# A nanobody against a DUF2218 domain protein

The target is a DUF2218 domain-containing protein from Corynebacterium cystitidis: MSETLTSTARVRTERPARYAKQLASHFSRKLNTHWDSDAARGTIEFPGEGIDGTPTQVDLIASDDVLMMTMTAEPARVEECERIVAMHLIRFGAKDNLQVTWTRSGGSEAHYSVADLEK

The starting binder is a 124-residue nanobody: EVQLVESGGGLVRAGGSLRLSCAASLRTDLDFDIVFGWFRQDPGKEREFVAAIVSIDGYTSYPDSVKGRFTISKDNARNAVYLQMNNLKPEDTAVYYCAVGSIFRFSPKGYDYWGQGTQVTVSS

Computed backbone of the complex, before any changes:
């Protein structure tokens, strides 16, 4: 069985690069991140569980009116990492009412909105 | 600097209940992605994940060994986190630690601040 799967989210917004940069900057305090302002691309790396765990990589690509997020993760970690990224983006973009739907390579989905934030 | 103080440990008979408390001081520069966790440790072993609660959305997680018996909760007004432990078994005997991190809820690596620990002993 594959050690990783892919999950993708496409978030419509008037400010895709602004939010992508904000995500990368926020996570840079604790995680390996990269942001290229000229290319409007970046990455966030979540460390794996335990000594031998596979890291989760998130690629951020901002173009026109869409923020594309692609995650490569172990099946056991994908839901947690999806939720972490989505909830931060939603918190940052709460006034824009951002919504995030992750679609996994197997076809299942996870949806997040402002209703999921702690009151 | 976050300081954590656990309380509520002690000796209890199998089948009994305990409620652990963790008082946390939070710095003004901590963000809303704080994760509170409970871990336990047998002598000579690594710390074992017991429960976590994620501040941004209130999501909780438990390993199968305690699911249905243990409940983590938080009280934002008191900056406190609790672990309600029901139907305790001798194998739950351990030192229990409260922890705070910002990203991960299953691994000790994801937690930056730890309490001193409180002993829970379950007699058969």

The site is largely helical. It includes target H26, F27 and K30, the stretch from E80 to F92, the strand residue F46 with the loop that follows it, and L117 and E118 near the C-terminus. All three binder CDRs reach this surface. Numbering is sequential along each chain and follows no antibody scheme.

Every structure and binding effect here is a computational prediction, with no experimental measurement behind it. Each variant carries substitutions in the binder and is compared with the parent sequence, the best design up to that point.

## 1. F32W/R105S

Binder F32, in CDR1, rests against target H88, R91 and F92, while R105, in CDR3, forms a salt bridge with target E80. F32W/R105S is predicted to make the binder far inferior to the parent sequence. The variant has no reliable placement on the target. The larger ring may crowd its neighbours and serine cannot keep the salt bridge, but the two effects are not separable.

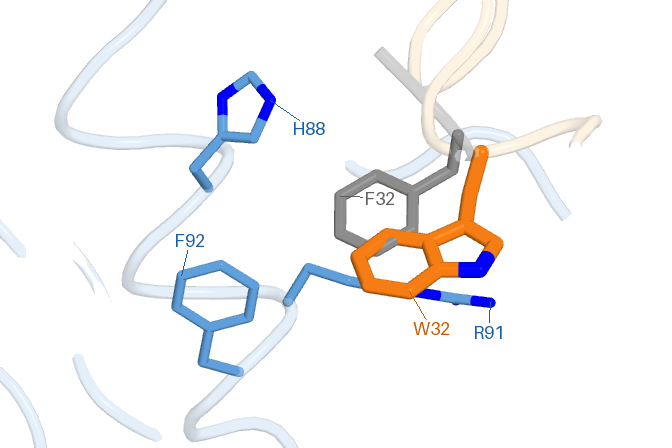
F32W beside target H88, R91 and F92, with the old side chain gray, the new one orange and target residues blue. These views use one predicted model apiece and draw its polar contacts as dashes; only those that persist from model to model count as bonds in the text.

## 2. Y59R

Y59, in CDR2, lies against target R83. With Y59R, predicted engagement of the target wanes. The binding geometry is uncertain, but replacing a neutral ring with a positive charge beside an arginine plausibly introduces repulsion.

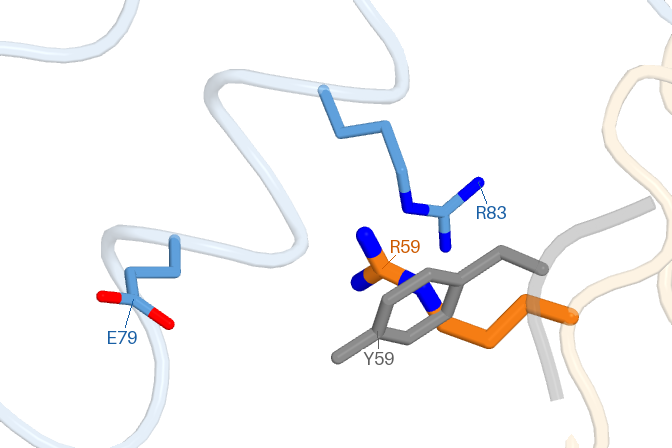
Y59R with target E79 and R83.

## 3. D57A

D57, in CDR2, forms a salt bridge with target R83 and touches M87. The D57A variant's affinity is estimated to be much lower than that of the parent sequence. No dependable complex emerges. Alanine removes the carboxylate, so R83 probably loses an important partner.

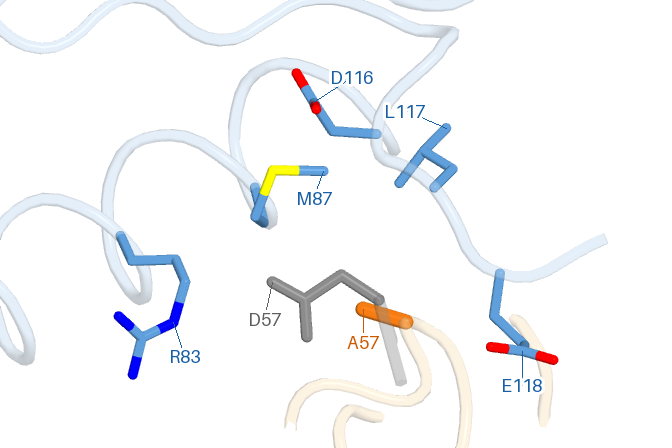
D57A, laid onto the parent's pose, with target R83, M87 and D116 to E118.

## 4. F32Q

F32Q puts a flexible amide in place of the ring that meets target H88, R91 and F92. The computed result is weaker binding. Its contacts cannot be assigned with confidence, but glutamine probably covers these flat side chains less well than phenylalanine does.

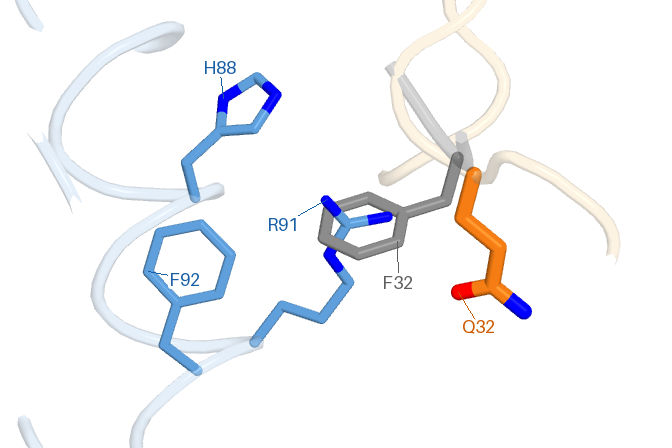
F32Q with target H88, R91 and F92.

## 5. Y59W

Y59W enlarges the aromatic side chain that lies against target R83. In the prediction, this leaves the binder inferior to the parent sequence, with its position unsettled. Tryptophan often stacks well on arginine, so the difficulty here may be its bulk.

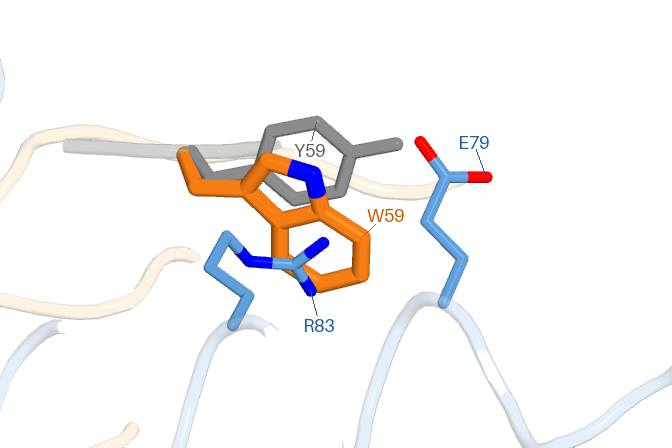
Y59W, laid onto the parent's pose, with target E79 and R83.

## 6. S55R

S55, in CDR2, only grazes target E118. Modelled engagement falls sharply with S55R. No trustworthy arrangement is found, and the slight original contact does not explain the loss. A long, charged side chain may disturb the loop that carries binder I56 and D57.

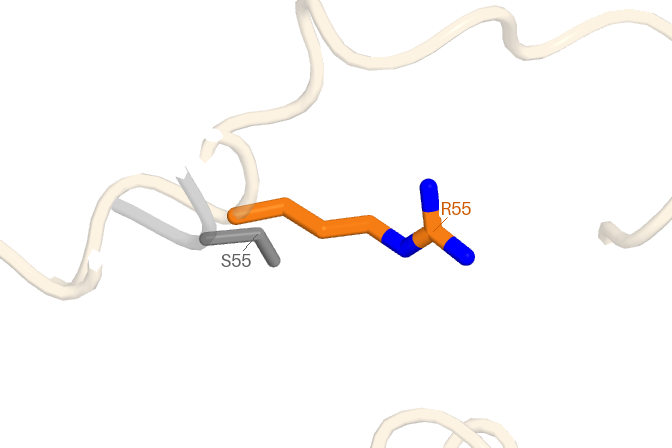
S55R, with no target residue close enough to be drawn.

## 7. R105K

Binder R105 pairs with target E80 but also sits near the like charge of target R83. The R105K variant's estimated affinity is lower than the parent's. With the complex poorly defined, any reason is tentative: lysine keeps the charge near R83 while giving up arginine's broad, flat end.

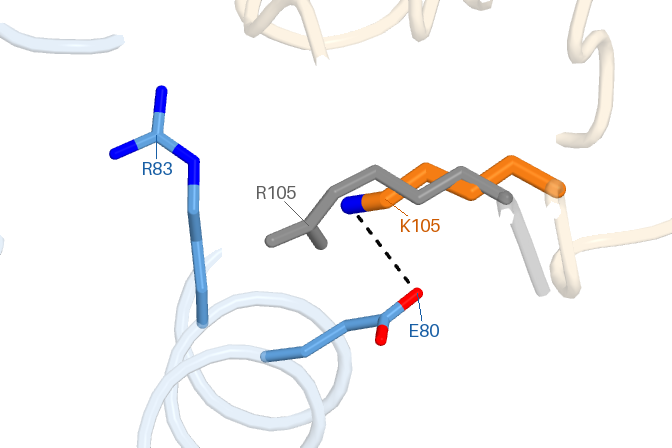
R105K with target E80 and R83.

## 8. D57E/F104N

D57 is the salt-bridge partner of target R83, and F104, in CDR3, contacts target P47. The calculation for D57E/F104N gives much weaker binding and no clear docking position. Glutamate may carry its charge too far, or asparagine may be too polar against proline. Either could account for the result.

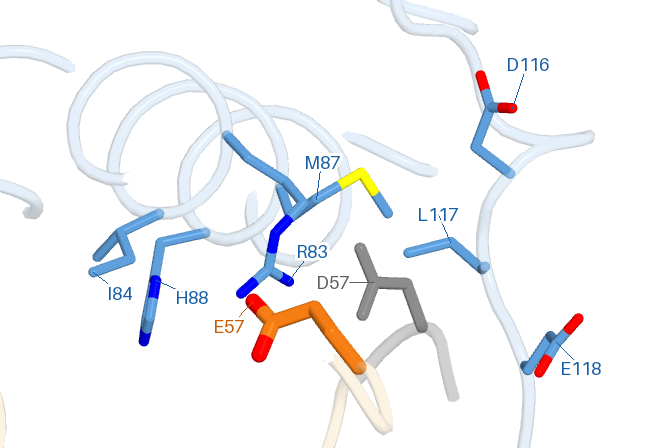
D57E with target R83, I84, M87, H88 and D116 to E118.

## 9. F32I/D33S

F32 contacts target H88, R91 and F92, and its neighbour D33 hydrogen-bonds to target H26 and H88. F32I/D33S is expected to make the binder inferior to the parent sequence. The new contacts are uncertain. Losing the ring, losing the carboxylate, or both could loosen CDR1.

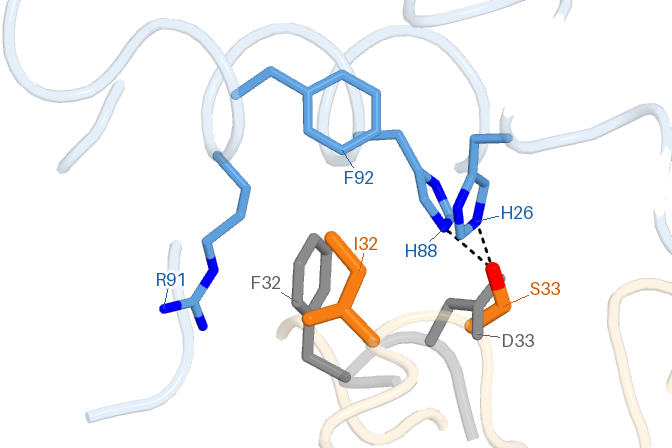
F32I/D33S with target H26, H88, R91 and F92.

## 10. S55N/I103H

S55 lies at the fringe of target E118, while I103, in CDR3, nestles against target F27 and F46. Predicted engagement by the S55N/I103H variant drops steeply, and the model settles on no firm placement. A polar imidazole may suit this hydrophobic patch poorly, although the change at 55 could also contribute.

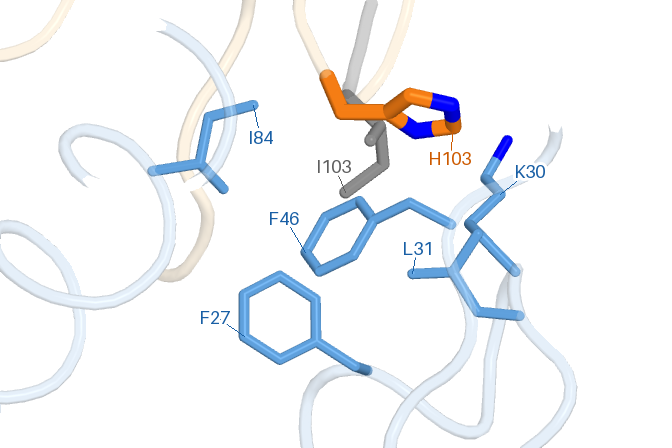
I103H, laid onto the parent's pose, with target F27, K30, L31, F46 and I84.

## 11. I56L/S107R

I56, in CDR2, contacts target M87, R91 and L117 and shares a backbone hydrogen bond with E118. S107, in CDR3, just brushes target E49. The I56L/S107R variant's affinity is estimated to be much higher than the parent's, and it becomes the new parent sequence.

L56 keeps the isoleucine's contacts and also reaches target H88, while R107 lies against target E49. The backbones of binder S102 and G110 gain hydrogen bonds to target K30. Leucine, branched farther from the backbone, may fill its niche better, and arginine may suit an acidic neighbour. Neither substitution is tested alone, so they share the credit.

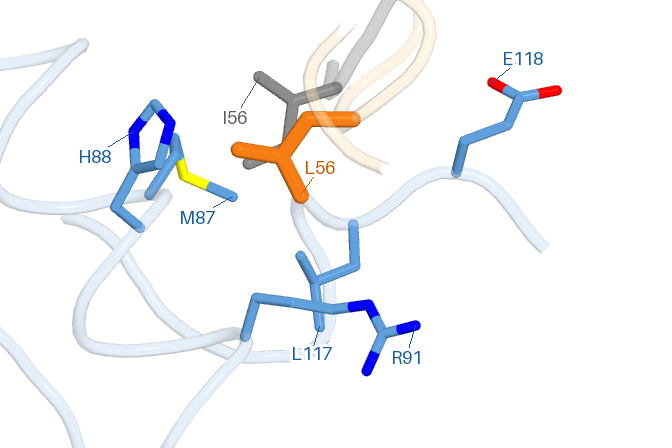
I56L with target M87, H88, R91, L117 and E118.

## 12. L56F/R105M

L56 sits among target M87, H88, R91 and L117. In this parent, R105 no longer bridges to target E80 but remains near R83. Binding computed for L56F/R105M is much weaker, with no credible bound arrangement. Phenylalanine may overfill the leucine's niche, though methionine's part is unknown.

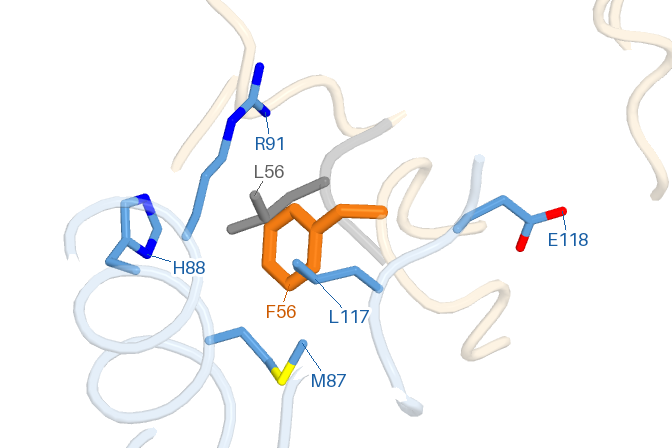
L56F with target M87, H88, R91, L117 and E118.

## 13. G110S/D112K

Both CDR3 residues engage target K30, G110 through a backbone hydrogen bond and D112 through a salt bridge. G110S/D112K is predicted to leave the binder far inferior to the parent sequence, and its placement is unresolved. Reversing the charge at 112 probably turns attraction into repulsion, and serine may also restrict a backbone shape that glycine allows.

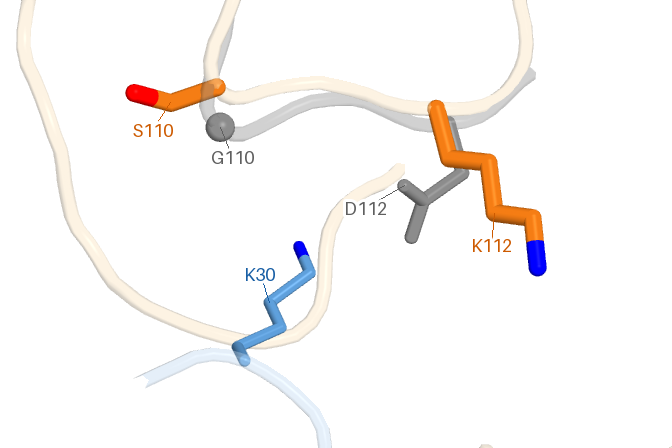
G110S/D112K, laid onto the parent's pose, with target K30.

## 14. D31A/L56F

D31, in CDR1, forms a salt bridge with target R29, and L56 occupies the niche beside target M87. Modelled engagement by the D31A/L56F variant declines greatly, without a reliable structure for the complex. Both variants containing F56 fare poorly, which suggests crowding, but here the removal of a salt bridge may matter too.

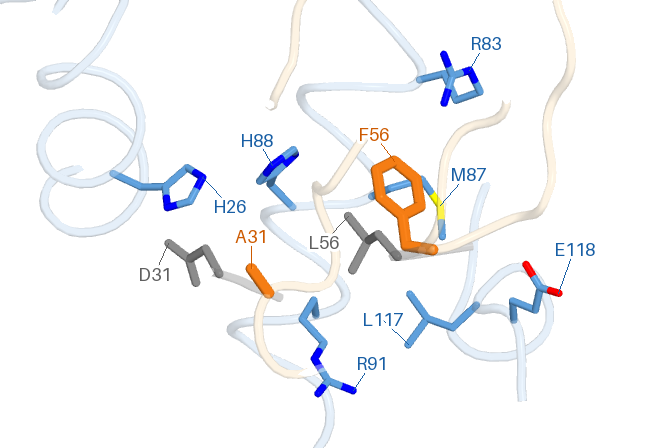
D31A/L56F with target H26, R83, M87, H88, R91, L117 and E118.

## 15. F104W

In this parent, F104 contacts target L31 and P47. The F104W variant's estimated affinity is far below the parent's. Tryptophan touches the same residues, but the backbone of binder S102 loses its hydrogen bond to target K30. The larger ring may shift CDR3 without gaining a new partner.

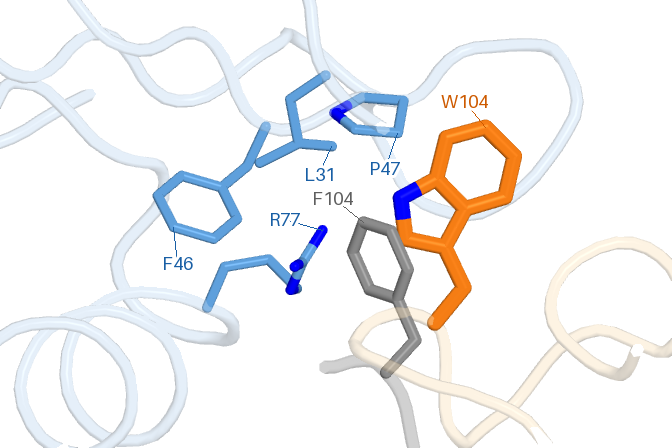
F104W with target L31, F46, P47 and R77.

## 16. F32I

F32 now contacts target H26 as well as H88, R91 and F92. For F32I alone, the computation gives weaker binding. Isoleucine retains only target R91, and binder S102 and G110 lose their hydrogen bonds to target K30. The ring apparently spans a surface that a branched side chain cannot, and may help seat the whole nanobody.

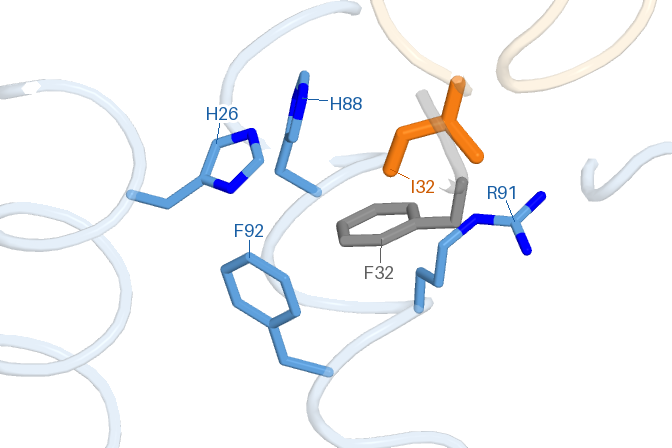
F32I with target H26, H88, R91 and F92.

## 17. V54S

V54, in CDR2, has no consistent contact with the target. V54S is predicted to make the binder superior to the parent sequence, and it is carried forward. Serine only skims target E118, which hardly explains the gain. An indirect effect on the shape of CDR2 is possible.

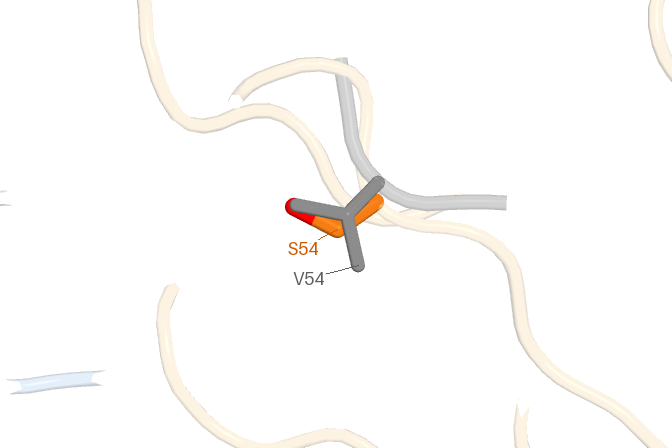
V54S, with no target residue close enough to be drawn.

## 18. Y59H/R105Y

Y59 lies against target R83, and R105 now makes only glancing contact with target E80, R83 and I84. Predicted engagement intensifies with Y59H/R105Y, and both substitutions are kept.

H59 stays against target R83 and adds a hydrogen bond to it, while Y105 settles on target E80 and I84. Elsewhere, binder S61 gains a hydrogen bond to target E80, I103 reaches target H26, and F104 reaches target F46. A compact polar ring at 59 and a neutral aromatic at 105 plausibly suit the surroundings of R83, but their contributions cannot be separated.

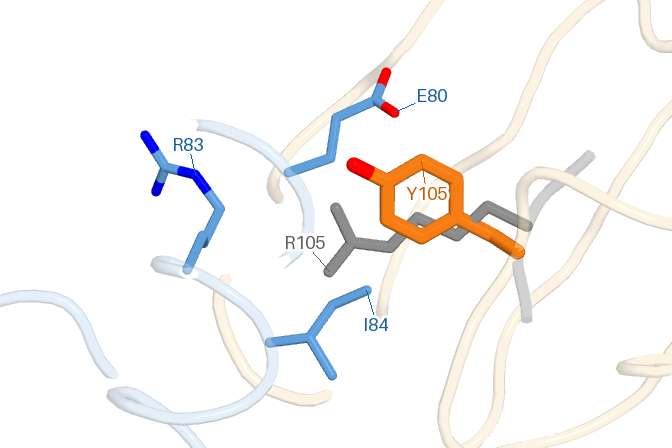
R105Y with target E80, R83 and I84.

## The resulting design

The best design overall carries V54S/I56L/Y59H/R105Y/S107R: EVQLVESGGGLVRAGGSLRLSCAASLRTDLDFDIVFGWFRQDPGKEREFVAAISSLDGHTSYPDSVKGRFTISKDNARNAVYLQMNNLKPEDTAVYYCAVGSIFYFRPKGYDYWGQGTQVTVSS

Its predicted binding is much stronger than that of the starting nanobody, and its interface is modelled with confidence.

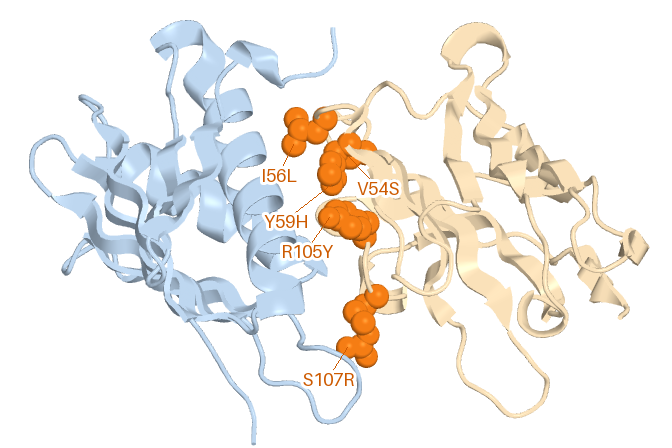
The final complex, with the target pale blue, the binder pale orange and the side chains that differ from the start shown as orange spheres.

## What the target wants from a binder

The predictions favor closely fitted nonpolar side chains. Phenylalanine at binder 32 covers target H26, H88, R91 and F92, and leucine at 56 fits beside target M87 and L117. In CDR3, I103, F104, Y105 and F106 spread over a surface that includes target F27, L31, F46, P47 and I84.

Around these, the models favor complementary polar groups. Target R83 takes aspartate at binder 57 and a hydrogen bond from histidine at 59. Target K30 takes binder D112 and the backbones of S102 and G110. Binder D33 bonds to target H26 and H88, framework K74 pairs with target E118, and R107 bonds to the backbone of target G48. Serine is favored over valine at binder 54, for reasons that remain unclear.

Single substitutions argue against glutamine or isoleucine at binder 32, arginine at 55 or 59, alanine at 57, tryptophan at 59 or 104, and lysine at 105. Phenylalanine at 56, histidine at 103 and lysine at 112 are also suspect, though each appears only alongside another change. Overall, the predictions favor keeping the acidic partners of target R83 and K30, and avoiding extra bulk where a ring already fits.